The starting design is a nanobody directed against the toxin CcdB from Betaproteobacteria, and it sits with all three CDRs against the target. Every structure and binding outcome discussed here is computed from modelled complexes, not measured.

The target sequence is: MQYDVFDNPSPRTRDTYPYVLDIQSDLLRSLPTRMVAPLAATSLAASQLPSRLCPVIPINGRKLTLVPFEAAPLDKRFLKKSIANAKNRADDIVAAMDAVISGI

The starting nanobody is: QVQLQESGGGLVQPGGSLRLSCAASGSFIGILDAGWYRQAPGKQREQVATIDILSKTDYADSVKGRFTISRDNAKNTVYLQMNSLKPEDTAVYYCNAYLLLGSGSEEESWGQGTQVTVSS

Structure prediction before any mutation:
Amino acid sequence: MQYDVFDNPSPRTRDTYPYVLDIQSDLLRSLPTRMVAPLAATSLAASQLPSRLCPVIPINGRKLTLVPFEAAPLDKRFLKKSIANAKNRADDIVAAMDAVISGI
Amino acid sequence: QVQLQESGGGLVQPGGSLRLSCAASGSFIGILDAGWYRQAPGKQREQVATIDILSKTDYADSVKGRFTISRDNAKNTVYLQMNSLKPEDTAVYYCNAYLLLGSGSEEESWGQGTQVTVSS
């Protein structure tokens, strides 16, 4: 479902990016992939990235940083059960994706 | 029961190019992460390049700008394009991958290695 949060399936990058966020519309649910963006550990959010481009999103008591310019398609078979849903932050997520495309 | 098979190694002159391939076979859903590692005689194995499930890459400083890791998920194959080769790149190159099994568990696997020799 859109805005579902999953464990990062990558063992190698899981410490840096604990989760991935599904940003794809549910109107596209028939596709074999979902567009996901990584959620980075909060220590990366203290870097020089603008907060509007990379908003901090709380997930199950952790503060994670959305990295929208690293979004990629991911085969649904690698997505296990979702651990949270960030729909309550949809406006911030959409604004971040808009910033990647439009610069604003 | 996953196996990784490297190919594409060989002898090449300095400045030349090689493309390594690592084909995964066996019973699994797909490759999660993969990487290329190398070991020169008398040295420890070192990471050369890695690629995760989202195709995010990481490179050793000594190869940045010269080597490119990529993956073809439909073929369960990982590639290392090596350009501008130097004698210092001479080593046995190993493929490593984490694979998602049908059970839902992960399995790490290593290839047997392919020799790359760069000499004039």
């Amino acid at each position: 479902m859109q805005y579902d949060v999953f464990d990062n399936p990558s063992p190698r990058t899981r410490d840096t990016y604990p989760y991935v966020l599904d940003i794809q519309s549910d109107l596209l649910r028939s596709l074999p992939t979902r567009m996901v963006a990584p959620l980075a550990a909060t220590s990366l959010a203290a870097s020089q990235l603008p907060s509007r481009l990379c908003p901090v999103i709380p997930i199950n008591g952790r503060k994670l940083t959305l990295v929208p310019f690293e979004a990629a398609p991911l085969d649904k078979r690698f997505l296990k059960k979702s651990i949270a849903n960030a729909k309550n932050r949809a406006d911030d997520i959409v604004a971040a994706m808009d910033a990647v495309i439009s610069g604003i | 029961q996953v196996q990784l098979q490297e190919s594409g190694g060989g002898l090449v002159q300095p400045g030349g190019s090689l493309r390594l391939s690592c084909a995964a076979s066996g019973s699994f859903i797909g490759i999660l992460d993969a990487g290329w590692y190398r070991q020169a005689p008398g040295k420890q194995r070192e990471q050369v390049a890695t690629i995760d499930i989202l195709s995010k890459t990481d490179y050793a400083d000594s190869v940045k700008g010269r080597f490119t890791i990529s993956r073809d998920n439909a073929k369960n194959t990982v590639y290392l394009q090596m350009n501008s080769l130097k004698p210092e790149d001479t080593a046995v190159y190993y493929c490593n991958a984490y694979l998602l099994l049908g059970s839902g568990s992960e399995e790490e696997s290593w290839g047997q290695g392919t020799q790359v020799t760069v000499s004039s």

Residues are numbered sequentially along each chain, not by an antibody scheme. In CDR1, Ile29 rests on the target's Arg77, Leu32 lies against Pro9, Pro11 and Phe78, and Asp33 hydrogen-bonds to Ser10 and the backbone of Arg12. In CDR2, Ile53 meets the target's Leu74 and Phe78, Leu54 covers a hydrophobic patch of Val36, Ala72 and Leu74, and Lys56 pairs with Glu70. In CDR3, Tyr98 touches the target's Pro11, Leu100 touches Phe78, and Glu106 forms a salt bridge with Arg14. Each step alters the best design so far, which we call the incumbent.

We begin with Leu32His, Asp33Ile and Lys56Leu, which, relative to the incumbent, seem to strongly disfavor complex formation in the model. The variant has no reliable pose, so we can reason only from what is removed. Isoleucine cannot make Asp33's hydrogen bonds, leucine cannot pair with the target's Glu70, and histidine brings polarity to a nonpolar contact.

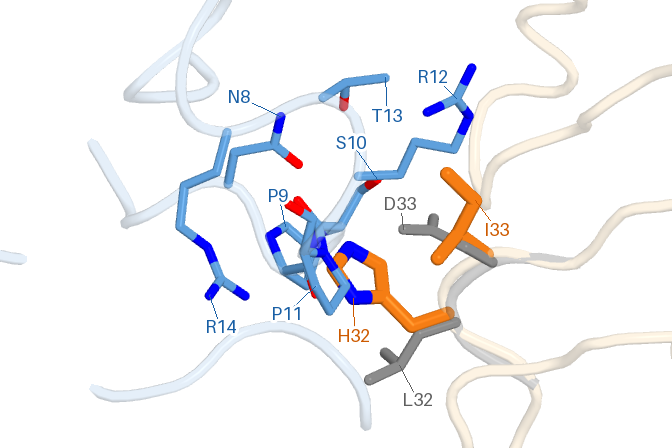
Asp33Ile and Leu32His are laid onto the earlier pose beside target residues Asn8 to Arg14, with old side chains gray, new ones orange and the target's residues blue. Throughout, dashed lines are the polar contacts of just the one model drawn; the text follows the consensus of the predictions, so the two can differ.

The sequence containing Thr50Pro, Ile53Met and Leu100Phe is predicted to bind much more loosely. Again the model cannot place the binder with confidence. Proline may distort the strand that holds Thr50 against the target's Arg12, while the other changes reshape side chains that meet Phe78.

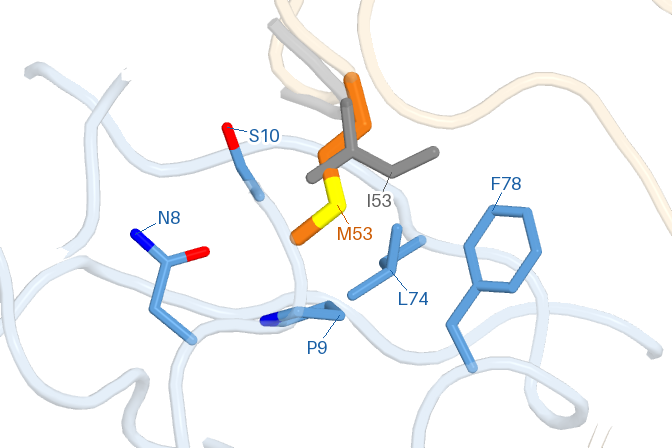
Ile53Met is shown near the target's Pro9, Ser10, Leu74 and Phe78.

Next come Ile53Val and Leu54Phe, a pair predicted to enhance affinity. Val53 keeps the target's Leu74 and Phe78 and adds Ser10. Phe54 retains the leucine's partners and extends to Pro9 and Val20, so the ring plausibly fills the hydrophobic patch more completely. The binder's Asp52 loses its hydrogen bond to Thr13, apparently an affordable loss. This variant becomes the incumbent.

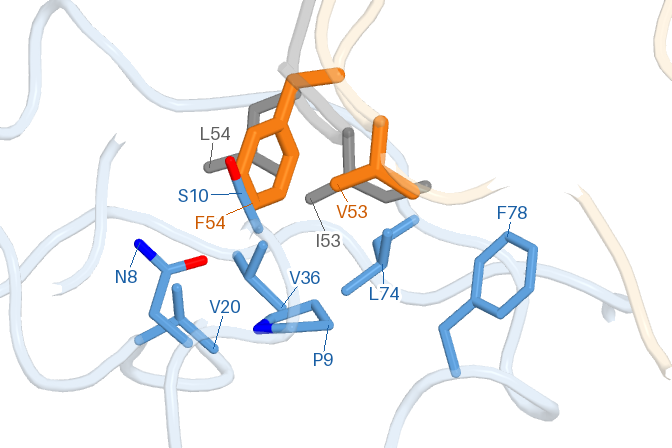
Leu54Phe and Ile53Val are shown with the target's Pro9, Val20, Val36, Leu74 and Phe78.

The binder with Ile29Met and Leu32Ile is expected to bind less avidly than the incumbent. Met29 keeps a backbone hydrogen bond to the target's Arg77 but no longer packs against it, and Ile32 holds Phe78 while losing Pro11. Isoleucine branches closer to the backbone than leucine, which may cost it the reach to span both.

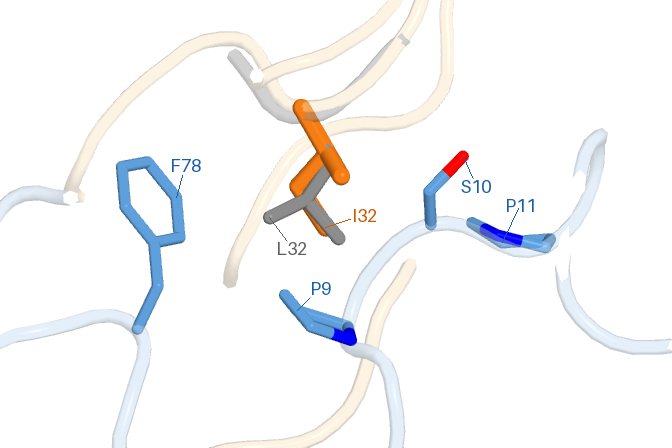
Leu32Ile is shown beside the target's Pro11 and Phe78.

Adding Leu100Ile and Glu106Tyr should, by prediction, make binding much weaker. Ile100 still touches the target's Phe78, whereas Tyr106 trades the salt bridge with Arg14 for contact with Pro11. The lost charge pair is the likelier cause, though the changes are not tested apart.

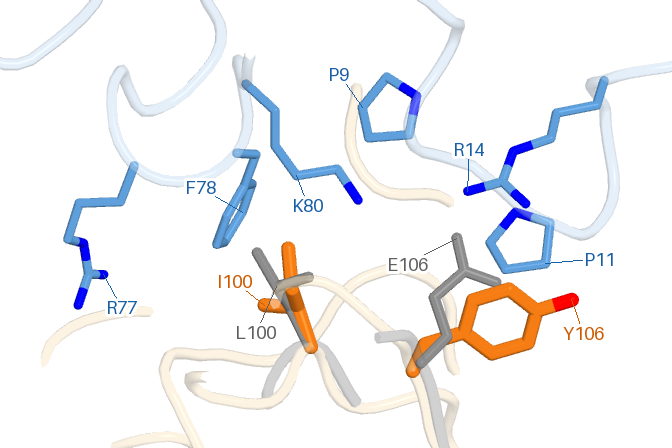
Leu100Ile and Glu106Tyr are shown with the target's Pro11, Arg14 and Phe78.

Relative to the incumbent, Asp33Glu, Gly35Ala and Ile51Asn appear to disfavor the modelled complex heavily. Glu33 preserves the hydrogen bonds and loses only its packing on the target's Ser10, while positions 35 and 51 hardly reach the target before or after. The contacts do not explain so large a drop; the cause may lie within the nanobody's own fold.

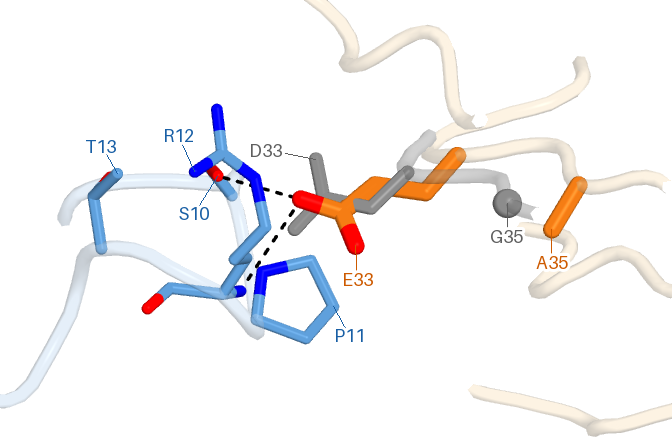
Asp33Glu and Gly35Ala are shown near the target's Ser10, Pro11 and Arg12.

The sequence containing Phe54Leu and Tyr98Asp is predicted to bind about as tightly as the incumbent. Leu54 gives up the target's Pro9, Val20 and Val36, while Asp98 gains a salt bridge with Arg12. A loss and a gain may be cancelling, or both may matter little. The incumbent stays.

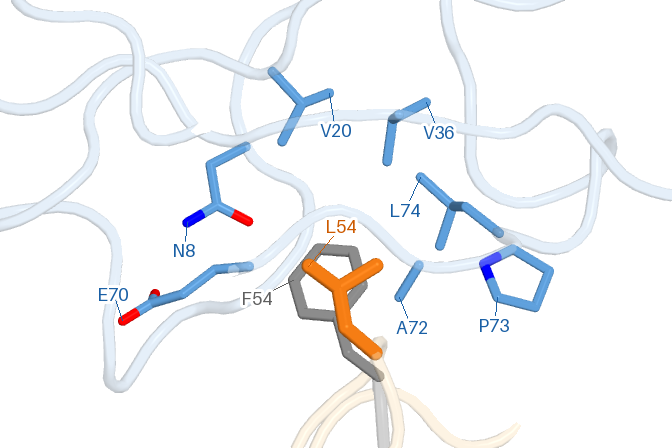
Phe54Leu is shown with the target's Val20, Val36, Ala72 and Leu74.

Gly30Lys with Tyr98Phe is classed as roughly neutral for predicted affinity. Phe98 meets the target's Pro11 and Arg12 just as tyrosine does, suggesting that the hydroxyl is dispensable. Lys30 now lies against Arg77, but the binder's Ile29 lets go of it, so contacts are largely redistributed. Neither change is kept.

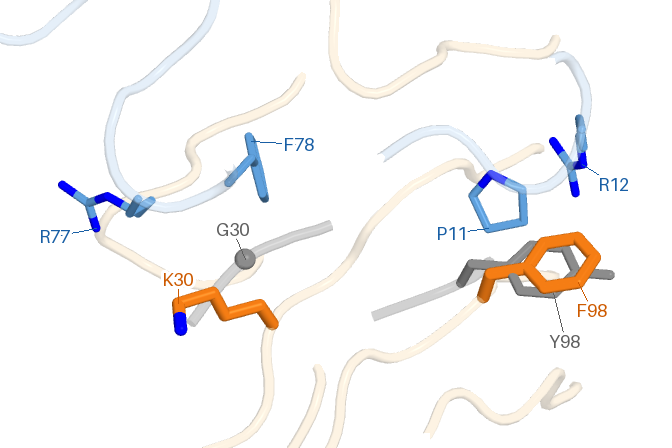
Tyr98Phe and Gly30Lys are shown with the target's Pro11, Arg12, Arg77 and Phe78.

The binder with Leu100Asp, Gly102Arg and Ser105Asp is expected to bind more avidly than the incumbent. Asp100 still lies against the target's Phe78 and adds a salt bridge with Lys80, which loses its hydrogen bond to the backbone of the binder's Gly104. Positions 102 and 105 make no lasting contact, so the new charge pair is the most direct explanation, if an unproven one. All three changes are carried forward.

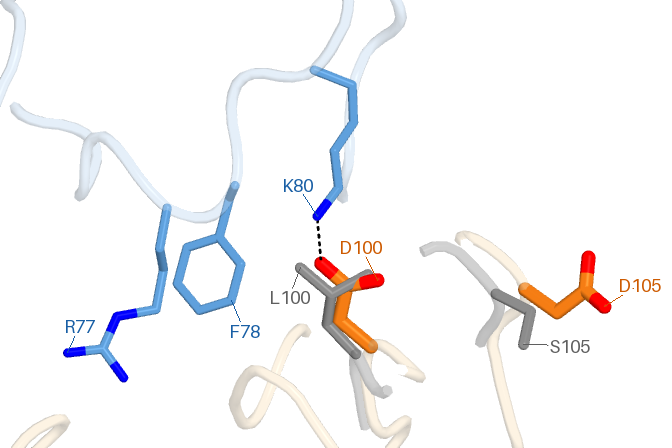
Leu100Asp and Ser105Asp are shown near the target's Arg77, Phe78 and Lys80.

Adding Ile29Asp, Thr50Glu and Phe54Tyr should leave predicted binding much the same. Asp29 swaps packing on the target's Arg77 for a salt bridge with Lys80, and Glu50 touches Arg12 without forming one. Tyr54 hydrogen-bonds to Asn8 and touches Ala72 but loses Val20. New polar bonds must repay the cost of shedding water, which may be why they bring no net gain. The incumbent is unchanged.

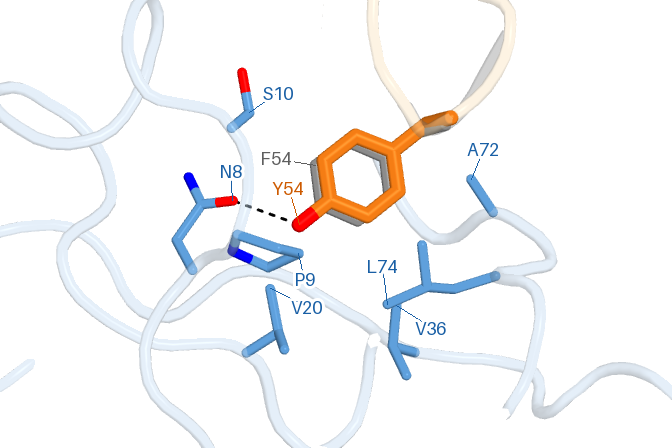
Phe54Tyr is shown among the target's Asn8, Pro9, Val20, Val36 and Leu74.

Relative to the incumbent, Ile29Val and Phe54Trp seem to disfavor complex formation sharply in the prediction. Val29 keeps the isoleucine's contacts, and Trp54 even adds the target's Ser10 and Ala72, although the neighboring Val53 loses Pro9. The indole may be too bulky to sit comfortably. Touching more residues does not guarantee a better fit.

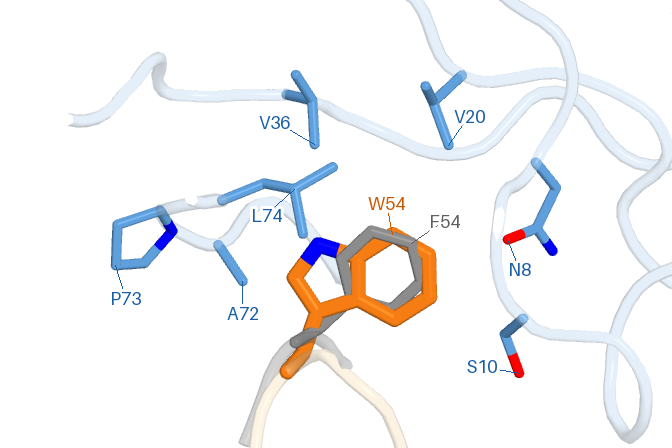
Phe54Trp is shown with the target's Asn8, Ser10, Val20, Val36, Ala72 and Leu74.

The sequence containing Asp52Thr and Ser55Gly is predicted to bind more tightly. Position 52 only grazes the target's Ser10 and Thr13 in either form, and position 55 has no stable partner, so the contacts offer no explanation. Glycine may ease the CDR2 turn, or removing an unpaired charge may help. This variant takes over as the incumbent.

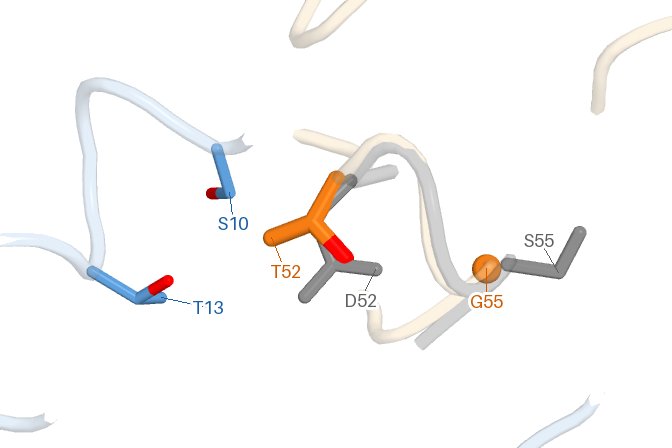
Asp52Thr and Ser55Gly are shown near the target's Ser10 and Thr13.

The combination of Gly30Val, Leu32Val and Glu106Trp is predicted to reduce affinity greatly. Val30 gains contact with the target's Phe78, but Val32 loses Pro11, Trp106 cannot pair with Arg14, and the binder's Ile29 comes away from Arg77. The losses at 32 and 106 echo those seen with isoleucine and tyrosine, strengthening the case for the original residues.

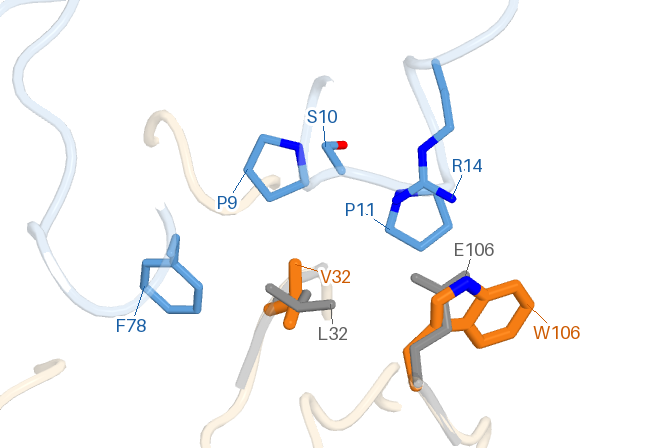
Leu32Val and Glu106Trp are shown with the target's Pro11, Arg14 and Phe78.

The binder with Ile29Glu and Gly30Asn is expected to bind about as avidly as the incumbent. Glu29 leaves the target's Arg77 for a salt bridge with Lys80, while Asn30 settles against Arg77 and Phe78. The binder's Asp100 already pairs with Lys80, so another acid may have little to add. We keep the incumbent.

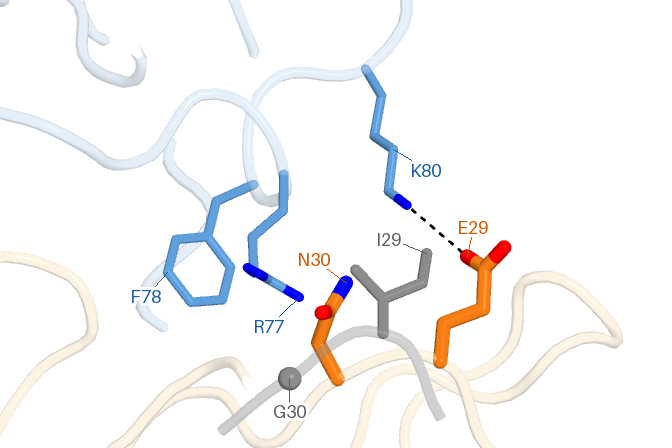
Gly30Asn and Ile29Glu are shown with the target's Arg77, Phe78 and Lys80.

Adding Val53Trp and Asp100Asn should weaken modelled binding considerably. Trp53 leaves the target's Ser10 and Phe78 and moves onto Val20, Val36 and Ala72, the patch used by Phe54, while the binder's Leu32 and Asp33 lose their packing on Pro11. Asn100 has nearly the shape of aspartate but forfeits the Lys80 salt bridge. Crowding and the lost charge could both contribute.

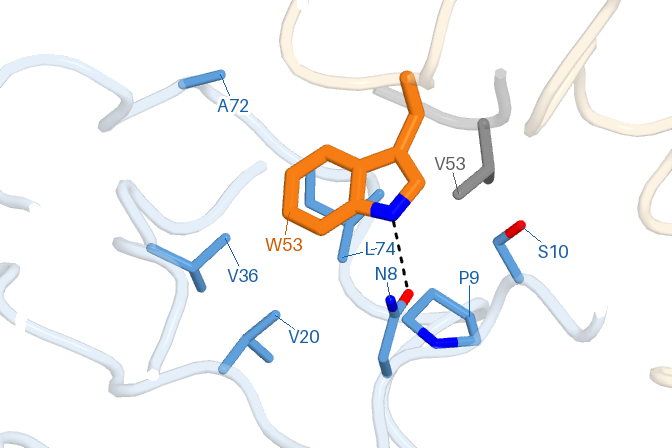
Val53Trp is shown among the target's Asn8, Pro9, Val20, Val36, Ala72 and Leu74.

Relative to the incumbent, Leu32Phe, Gly55Asn and Asp100Leu look strongly unfavorable for the computed complex. Phe32 keeps the target's Pro11 and Phe78 and adds Pro9, and Asn55 makes no steady contact. Leu100 loses the Lys80 salt bridge, although the backbone bond from the binder's Gly104 returns. Positions 55 and 100 both belonged to earlier gains, so either change could be undoing one.

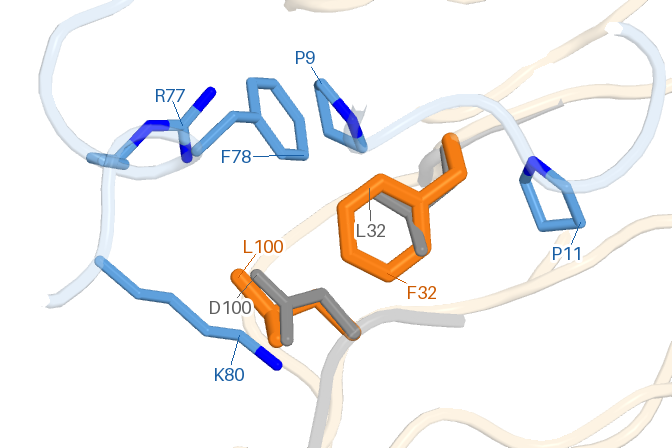
Leu32Phe and Asp100Leu are shown with the target's Pro9, Pro11, Phe78 and Lys80.

The sequence containing Phe54Trp and Asp100Val is predicted to bind far more loosely. Trp54 exchanges the target's Val36 for Ala72, and Val100 touches Phe78 but cannot pair with Lys80. Both tryptophan at 54 and an uncharged replacement for Asp100 have appeared in poorer variants before, so we cannot divide the blame.

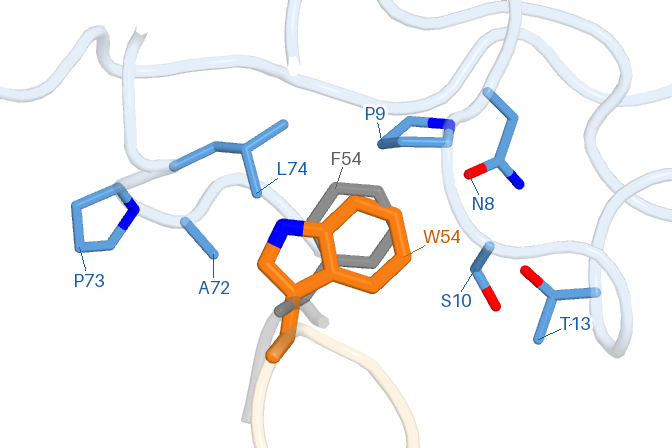
Phe54Trp is shown with the target's Asn8, Pro9, Ser10, Ala72 and Leu74.

Thr50Tyr with Thr52Arg is classed as strongly affinity-reducing in the model. Tyr50 still meets the target's Arg12, and Arg52 only brushes Ser10 and Thr13, but the binder's Asp33 loses its packing on Arg12. That is little visible change for so large an effect. Added bulk, or positive charge near Arg12, may be responsible.

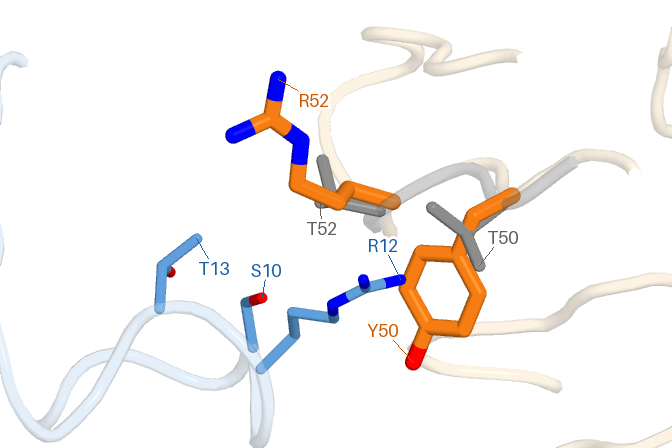
Thr50Tyr and Thr52Arg are shown near the target's Ser10, Arg12 and Thr13.

The best design overall carries Asp52Thr, Ile53Val, Leu54Phe, Ser55Gly, Leu100Asp, Gly102Arg and Ser105Asp. It has a confidently modelled interface and is predicted to bind far better than the start.

Its sequence is: QVQLQESGGGLVQPGGSLRLSCAASGSFIGILDAGWYRQAPGKQREQVATITVFGKTDYADSVKGRFTISRDNAKNTVYLQMNSLKPEDTAVYYCNAYLDLRSGDEEESWGQGTQVTVSS

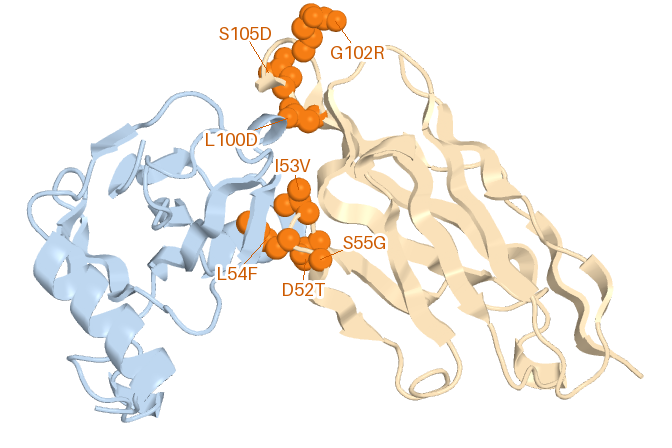
The whole final complex is shown with the target pale blue, the binder pale orange and the side chains that differ from the start as orange spheres.

For this target, the predictions favor a fitted hydrophobic center surrounded by matched polar groups, bearing in mind that no change is tested alone. The binder's position 54 suits phenylalanine on the target's Val20, Val36 and Leu74, with a compact valine at 53 and leucine at 32 spanning Pro11 and Phe78. Around these, the favored design has Asp33 bonding to the target's Ser10 and Arg12, Asp100 pairing with Lys80, Glu106 with Arg14, and Lys56 with Glu70. Threonine at 52 and glycine at 55 are favored together, while positions 29, 30 and 98 accept some alternatives without gain.

The predictions argue against tryptophan at 53 or 54, valine or isoleucine at 32, proline at 50, and bulky residues at 50 and 52 together. Most consistently, they argue against removing the acids that face the target's Lys80 and Arg14.